Designing a minibinder against a DUF1667 protein

An arginine projects from a helix of the target, beside a patch of small strand residues, mostly alanine and valine, and offers a binder both a positive charge and a long stem to lean on. The target is a DUF1667 domain-containing protein from Bacillota, and the binder is a helical protein of 69 residues. Nothing here is measured: structures and binding effects alike are computed.

Target sequence: MRELTCIRCPMGCVMSIEEKDGQFIVTGNTCPRGREYAVSEMTNPVRTFSVAVRVKGGDRGAVAVRVDGAVNKKYILPVADFARHMTLTAPVKEGQIIAENVLGSGANLIATAAVNGVER

Starting binder: SREELVELIFREMEAAIEKAARQGPAAARAAFDEFRARFGDELLRELGFDIDDVREEILHYANDIEELQ

Modelled complex:
Amino acid sequence: MRELTCIRCPMGCVMSIEEKDGQFIVTGNTCPRGREYAVSEMTNPVRTFSVAVRVKGGDRGAVAVRVDGAVNKKYILPVADFARHMTLTAPVKEGQIIAENVLGSGANLIATAAVNGVER
Amino acid sequence: SREELVELIFREMEAAIEKAARQGPAAARAAFDEFRARFGDELLRELGFDIDDVREEILHYANDIEELQ
């Protein structure tokens, strides 16, 4: 049995999925498409994901960045590690490309929110 | 200072991620809960941390690492 958090909405439904006799049993999904999402993650291992990144000189000290498309799951940990060692300098614009074709994954790493510059 | 607090939060988040990667989904949820309780939702949001994104990040490590092993 595996636990997944649905990323389709702010609700963040925690789902459980297990394989039984060649079929997937999904529970915890709030919407009809949560089950399909969970099964897809088990059978087609591409991912979207986000990582918190340090921001220097801004009105906030962090911002979440994410890949702008699904990438092979082998890129999740390397991209997350890459992002954790970054420091962005404010201002940051929502949708700003932080790294193009990050680590050769086929997706860009983009900022999910703006951070205004206020630091000296 | 704010800058020092932000750095502390990042270091504690990294520790939670390492714990999640080694110990699996239940430990990941516990690590996130401890992290959240230590700093509080309001402080985290003020400093630029989205609680849902942080939870997802920690939980993805547990999900994906366990599958790859």
């Amino acid at each position: 049995m595996r636990e997944l958090t649905c990323i389709r909405c702010p609700m963040g439904c925690v789902m459980s999925i297990e394989e039984k006799d060649g079929q997937f049993i999904v529970t915890g999904n709030t919407c009809p498409r949560g089950r399909e999402y969970a099964v897809s993650e088990m059978t087609n291992p591409v991912r979207t994901f986000s990582v918190a990144v340090r921001v220097k000189g801004g009105d906030r000290g962090a911002v979440a960045v994410r890949v702008d498309g699904a990438v092979n799951k082998k890129y999740i940990l390397p991209v997350a590690d890459f992002a954790r060692h970054m420091t962005l300098t404010a201002p940051v614009k929502e949708g700003q490309i932080i790294a193009e074709n990050v680590l050769g994954s086929g997706a860009n790493l983009i900022a999910t929110a703006a951070v205004n510059g206020v630091e000296r | 200072s704010r800058e020092e607090l932000v750095e502390l939060i990042f270091r504690e988040m990294e520790a939670a991620i390492e714990k999640a990667a080694r110990q699996g989904p239940a430990a990941a949820r516990a690590a996130f809960d401890e992290f959240r309780a230590r700093f509080g939702d309001e402080l985290l949001r003020e400093l630029g941390f989205d609680i849902d994104d942080v939870r997802e990040e920690i939980l993805h490590y547990a999900n994906d690492i366990e599958e790859l092993q």

At the outset, binder Phe10 lies across target Ala52, Val53, Arg54 and Ala62. Binder Leu47 and Glu57 hydrogen-bond to the target backbone, while binder Glu14 and Tyr61 meet that helical arginine, Arg84. Every change below is in the binder, and each mutant is built from the running best and compared with it.

The first mutant changes phenylalanine 10 to lysine, phenylalanine 49 to tyrosine and leucine 68 to methionine, and predicted affinity decreases sharply. The model cannot place it reliably. Both phenylalanines had covered target Ala52 and Ala62, so a charge and a hydroxyl may be unwelcome on this nonpolar patch.

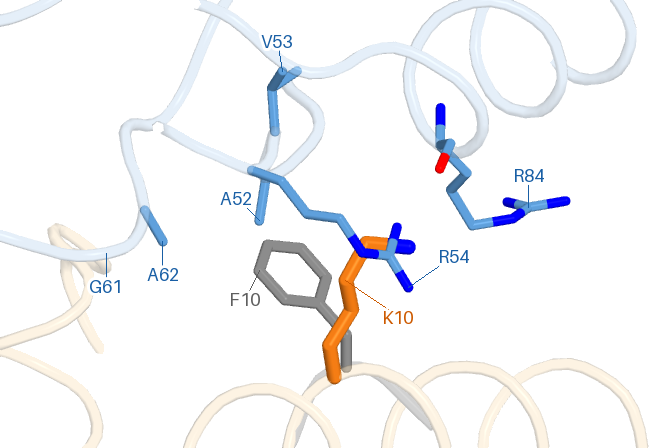
Phenylalanine 10 to lysine, overlaid on the earlier pose, with the old side chain gray, the new one orange and target residues including Ala52, Arg54 and Ala62 blue. Here and below, any dashes link polar atoms that lie close in one sampled model; some don't hold up in repeat predictions, and the text doesn't count them.

With phenylalanine 10 to glutamate and glutamate 14 to glutamine, predicted affinity is lower. Binder Glu10 only grazes the target, Gln14 lets go of target Arg84, and the binder shifts. A carboxylate is probably a poor substitute for a broad ring here.

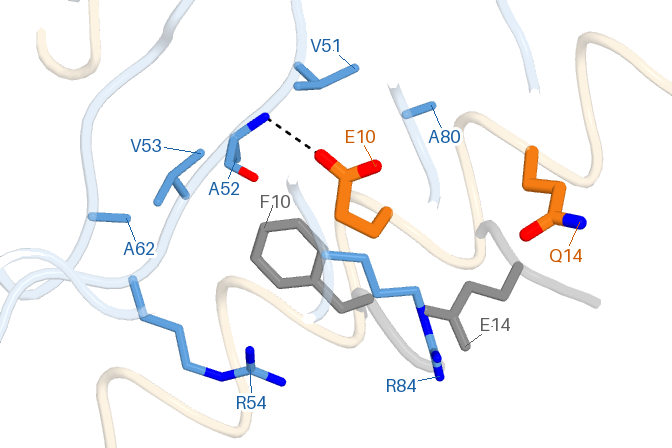
Phenylalanine 10 to glutamate and glutamate 14 to glutamine, with target Ala52, Arg54 and Arg84.

Changing glycine 48 to glutamate and aspartate 52 to valine makes the design far less likely to bind, by the model. No dependable complex emerges. Binder Asp52 had no lasting contact, whereas Gly48 skirted target Arg60, Ala62 and Val63, right beside the backbone hydrogen bonds of binder Leu47. That loop may need glycine's small size or flexibility.

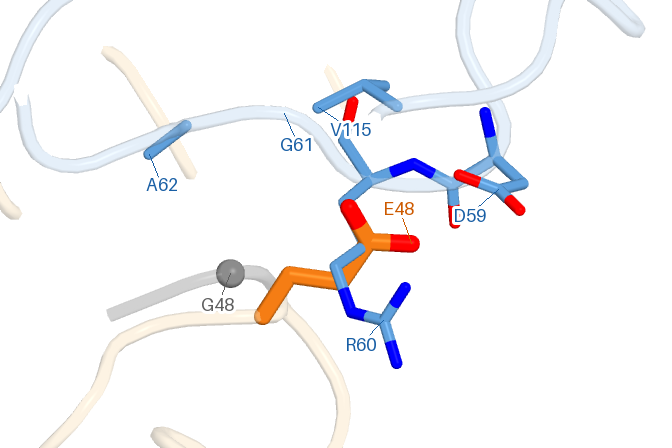
Glycine 48 to glutamate, overlaid on the earlier pose, near target Arg60, Gly61 and Ala62.

Histidine 60 to tyrosine with tyrosine 61 to phenylalanine leaves predicted affinity about the same. Both new rings reach target Ile76, and binder Tyr60 also meets target Arg47, but Phe61 lacks the hydroxyl that bonded to target Arg84. The gains and the loss may cancel.

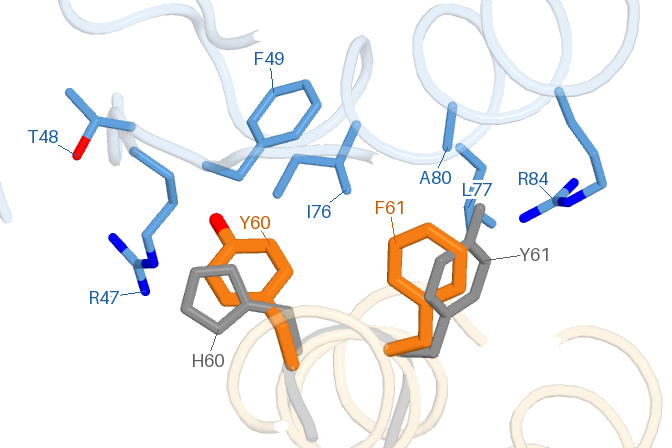
Histidine 60 to tyrosine and tyrosine 61 to phenylalanine, with target Phe49, Ile76 and Arg84.

For glutamate 7 to serine, arginine 29 to isoleucine and asparagine 63 to lysine, the predicted effect is negative. The binder's placement becomes uncertain. Of the three original residues, only Glu7 had a steady partner, so losing its salt bridge to target Arg54 is a plausible cause.

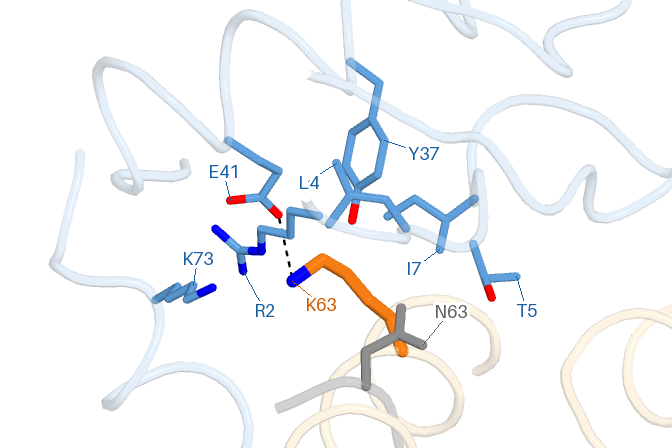
Asparagine 63 to lysine, near target Thr5, Tyr37 and Glu41.

Leucine 5 to methionine and glutamate 67 to aspartate have a neutral predicted effect. Binder position 5 stays off the interface. The shorter acid keeps salt bridges to target Arg2 and Lys73, but loses target Arg47 and sits near the like charge of target Glu41.

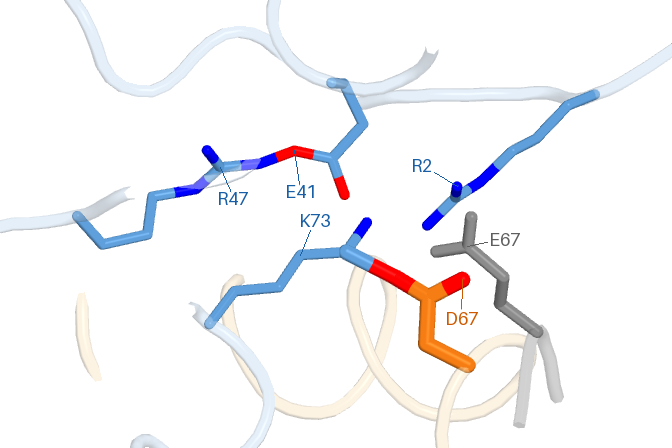
Glutamate 67 to aspartate, among target Arg2, Glu41, Arg47 and Lys73.

The next mutant combines phenylalanine 49 to isoleucine, leucine 59 to isoleucine and asparagine 63 to glutamine, and predicted affinity decreases. Binder Gln63 gains hydrogen bonds to target Thr5 and Tyr37, while Ile59 makes only glancing contact. Target Ala52, however, loses both its packing against binder position 49 and its hydrogen bond with binder Glu57. These central losses seem to outweigh the peripheral gains.

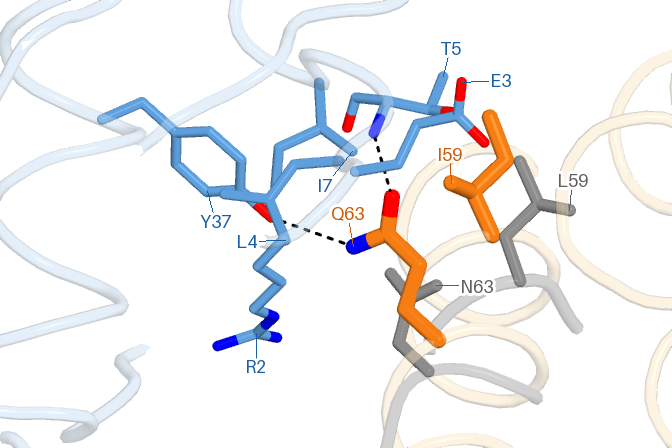
Asparagine 63 to glutamine and leucine 59 to isoleucine, with target Thr5, Ile7 and Tyr37.

After glutamate 14 to leucine and glutamate 67 to aspartate, predicted affinity is essentially unchanged. Leucine rests against target Arg84 as glutamate did. Binder Asp67 holds no lasting contact this time, which suggests that the salt bridges at this position are dispensable.

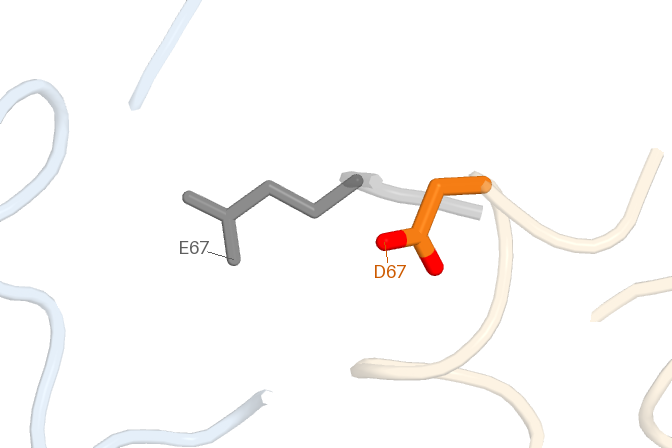
Glutamate 67 to aspartate, with the old binder overlaid on the new pose and no target residue close enough to draw.

Aspartate 52 to serine, aspartate 53 to glutamate and arginine 55 to tyrosine make little difference to predicted affinity. Binder positions 52 and 55 engage nothing before or after. Position 53 remains acidic, keeping target Ser50 while losing target Ala64.

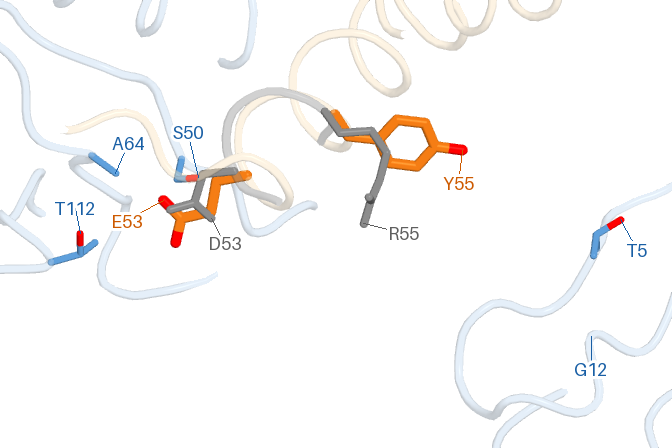
Aspartate 53 to glutamate and arginine 55 to tyrosine, with target Thr5, Ser50 and Ala64.

With phenylalanine 10 to leucine, glutamate 14 to histidine and aspartate 64 to asparagine, the design is less likely to bind, by the model. Leucine retains target Ala52 and Arg54 but misses Val53 and Ala62. Histidine still leans on target Arg84, and asparagine gives up the salt bridge to target Arg47. Being nonpolar may not be enough at binder position 10, though that change is not isolated.

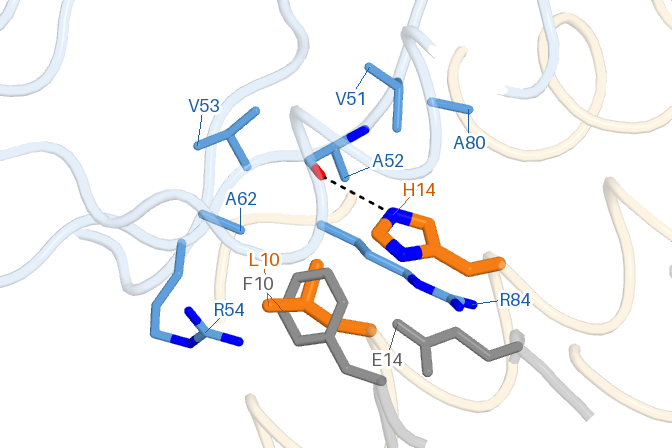
Phenylalanine 10 to leucine and glutamate 14 to histidine, with target Ala52, Arg54 and Arg84.

Next come arginine 2 to lysine, glutamate 14 to aspartate and aspartate 64 to isoleucine, and predicted affinity increases. Binder Lys2 drops the hydrogen bonds to the backbone of target Gly58 and Asp59, and Ile64 trades a salt bridge for packing against target Ile76 and Leu77. Target Arg84 now forms salt bridges with binder Asp14 and Glu57 and touches binder Phe10. The shorter acid may place its charge better, although the credit cannot be divided. This mutant replaces the starting design as the running best.

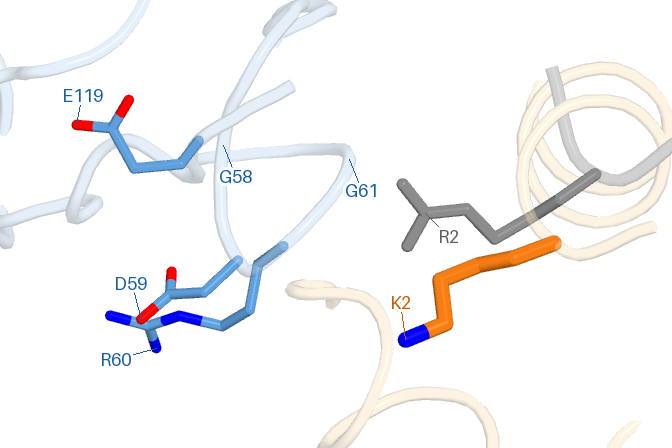
Arginine 2 to lysine, beside target Gly58, Asp59 and Arg60.

Glutamate 7 to isoleucine, aspartate 14 to tryptophan and glutamate 66 to lysine give a lower predicted affinity. Binder Ile7 and Trp14 still touch target Arg54 and Arg84, respectively, but both salt bridges are gone. Removing binder Glu66 from the vicinity of target Glu3 apparently does not compensate.

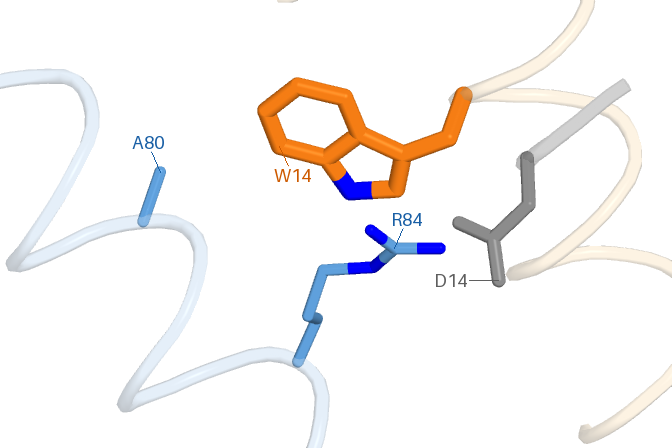
Aspartate 14 to tryptophan, with target Ala80 and Arg84.

For glutamate 57 to arginine, isoleucine 64 to glutamate and glutamate 67 to aspartate, the predicted effect is negative. Binder Arg57 finds the backbone of target Ser50 but forfeits the bonds to target Ala52 and Arg84. Binder Glu64 exchanges nonpolar packing for a place near target Glu41, while Asp67 keeps its salt bridges. Reversing a charge beside target Arg84 is a likely contributor.

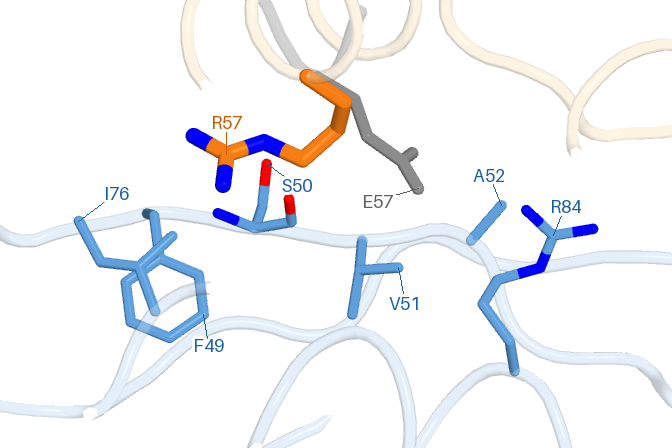
Glutamate 57 to arginine, with target Ser50, Ala52 and Arg84.

Lysine 2 to arginine with aspartate 53 to valine makes the design more likely to bind, by the model. The restored arginine again bonds to the backbone of target Asp59. Valine covers target Ser50, Val51 and Ala64, where aspartate reached only Ala64, and its branched hydrocarbon plausibly suits that uncharged surface. Binder Tyr61 also gains a hydrogen bond to the backbone of target Ser50. Both changes are carried forward.

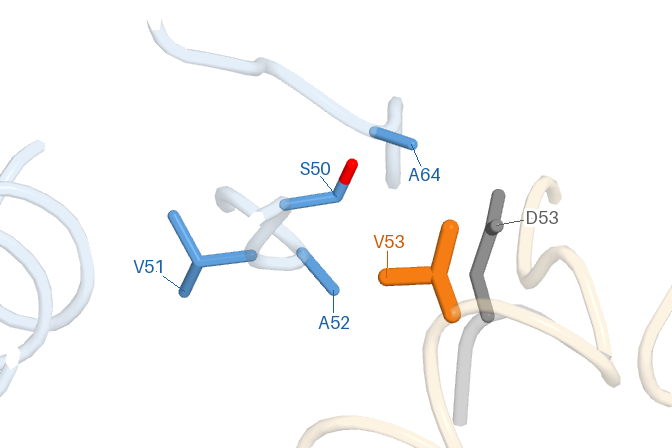
Aspartate 53 to valine, with target Ser50, Val51 and Ala64.

Proline 25 to arginine, glutamate 56 to glutamine and histidine 60 to asparagine leave predicted affinity roughly level. Binder Gln56 bonds to the backbone of target Ser50 as binder Tyr61 releases it. Contacts with target Glu3, Leu4, Thr5 and Ile7 disappear, hinting that this edge contributes little.

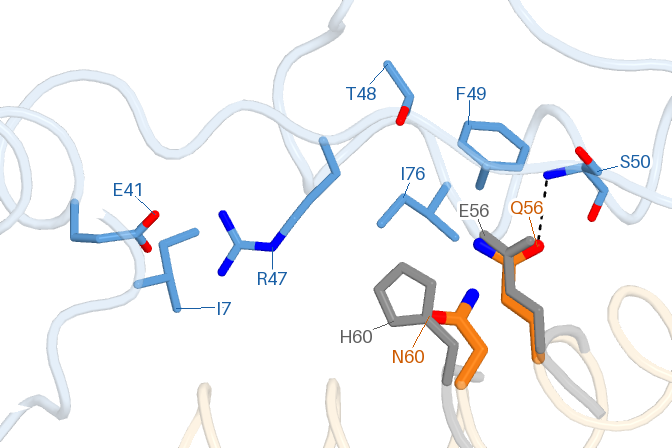
Glutamate 56 to glutamine and histidine 60 to asparagine, with target Ile7, Phe49, Ser50 and Ile76.

With phenylalanine 10 to leucine, arginine 29 to glutamate and phenylalanine 49 to histidine, predicted affinity is much lower. Neither binder Leu10 nor His49 covers target Ala52, which both phenylalanines had touched. Binder Glu29 also loses the arginine's contacts with target Met11, Gly12 and Val14. Uncovering the strand patch probably accounts for much of the drop.

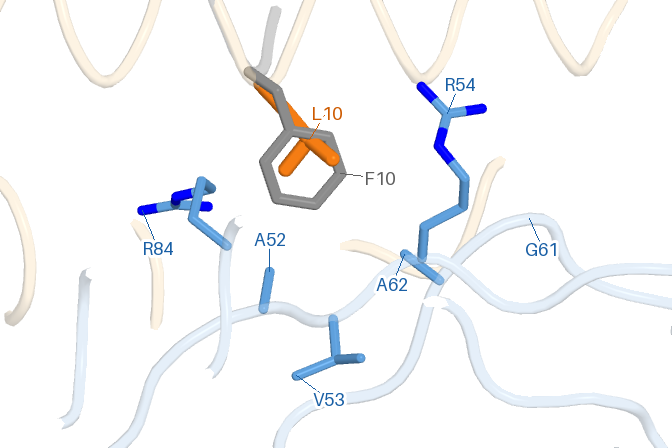
Phenylalanine 10 to leucine, with target Ala52, Arg54, Ala62 and Arg84.

Another mutant changes arginine 45 to glutamate, leucine 59 to glutamate and isoleucine 64 to aspartate, and predicted affinity is higher. The contacts do not explain it: binder Glu59 leaves target Thr5 and Ile7, Asp64 gives up isoleucine's packing, and position 45 still only brushes target Arg60. Longer-range attraction to target Arg47, Arg60 and Lys73 is one possibility. This becomes the running best.

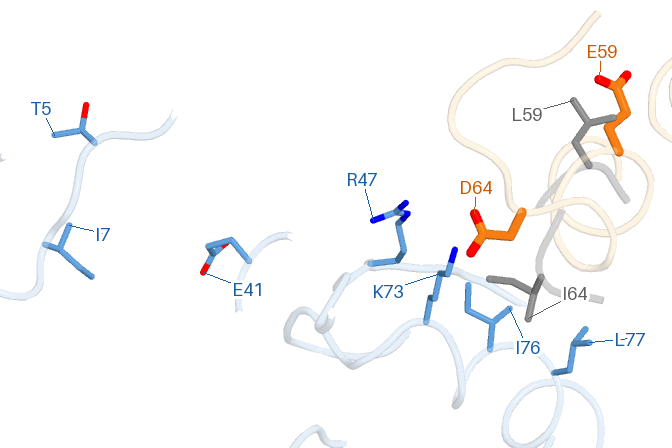
Isoleucine 64 to aspartate and leucine 59 to glutamate, with target Ile7, Arg47, Lys73 and Ile76.

On changing phenylalanine 10 to tyrosine, aspartate 14 to leucine and valine 53 to tyrosine, predicted affinity decreases steeply. The model settles on no convincing arrangement. Leucine cannot form a salt bridge with target Arg84, but it was tolerated here in an earlier mutant, so crowding by one or both tyrosines is a reasonable suspicion.

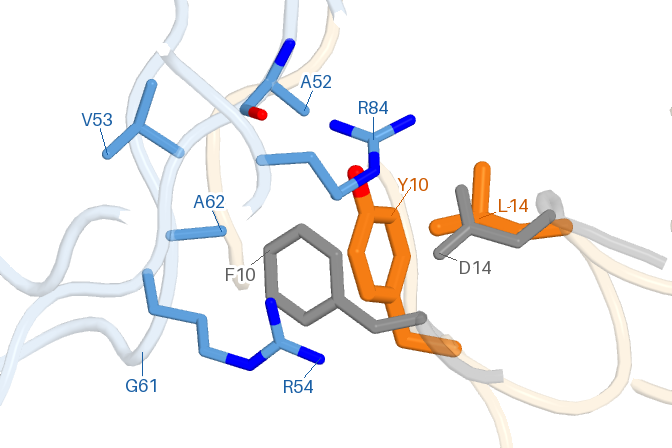
Phenylalanine 10 to tyrosine and aspartate 14 to leucine, overlaid on the earlier pose, with target Ala52, Arg54 and Arg84.

Glutamate 57 to glutamine and glutamate 67 to aspartate leave predicted affinity about where it was. Glutamine loses the salt bridge to target Arg84 but preserves the packing against target Val51 and the hydrogen bond to target Ala52. Those contacts may matter more than the charge, though a new salt bridge from binder Asp67 to target Lys73 could mask a loss.

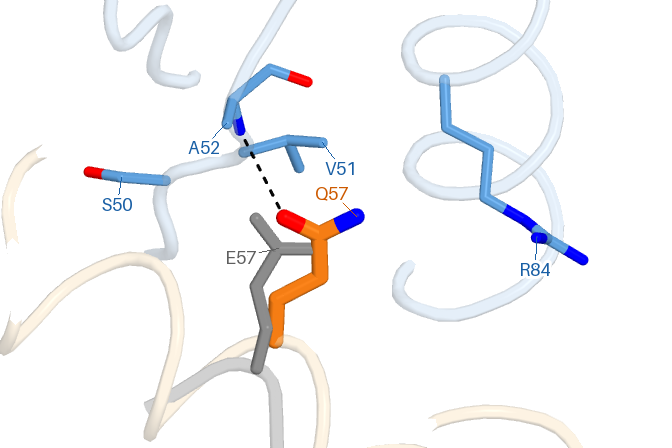
Glutamate 57 to glutamine, with target Val51, Ala52 and Arg84.

The best design overall is the mutant that introduces binder Glu45 and Glu59, and its predicted affinity is far higher than at the start. Its sequence is: SREELVELIFREMDAAIEKAARQGPAAARAAFDEFRARFGDELLEELGFDIDVVREEIEHYANDIEELQ

Its interface is confidently modelled, and it carries four net changes: glutamate 14 to aspartate, arginine 45 to glutamate, aspartate 53 to valine and leucine 59 to glutamate. Binder positions 2 and 64 are back to their starting residues.

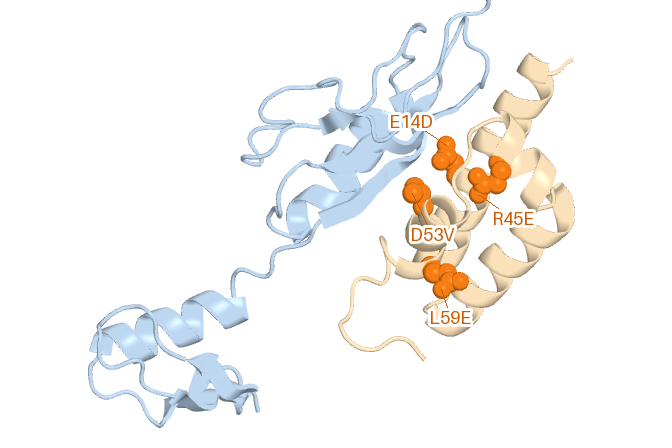
The whole final complex, with the target pale blue, the binder pale orange and side chains that differ from the start as orange spheres.

The predictions favor a binder that covers the target's strand patch with well-fitted nonpolar side chains: phenylalanines at positions 10 and 49, and valine at 53. Around these they favor binder Glu7 facing target Arg54, binder Asp14 facing target Arg84, and an aromatic ring at binder position 61 against the target helix. The target backbone is held by binder Arg2, the Leu47 main chain and a glutamate or glutamine at 57. Acids at binder positions 45, 59 and 64 are favored as a group, while the choice of acid at 67 seems to matter little.

Because the changes come in combinations, the warnings are inferences. Every mutant that replaces binder Phe10 or Phe49 has lower predicted affinity, so those rings are best left alone. The predictions also argue against replacing binder Gly48, removing the acid at 7, putting a positive charge at 57 or placing a bulky ring at 53.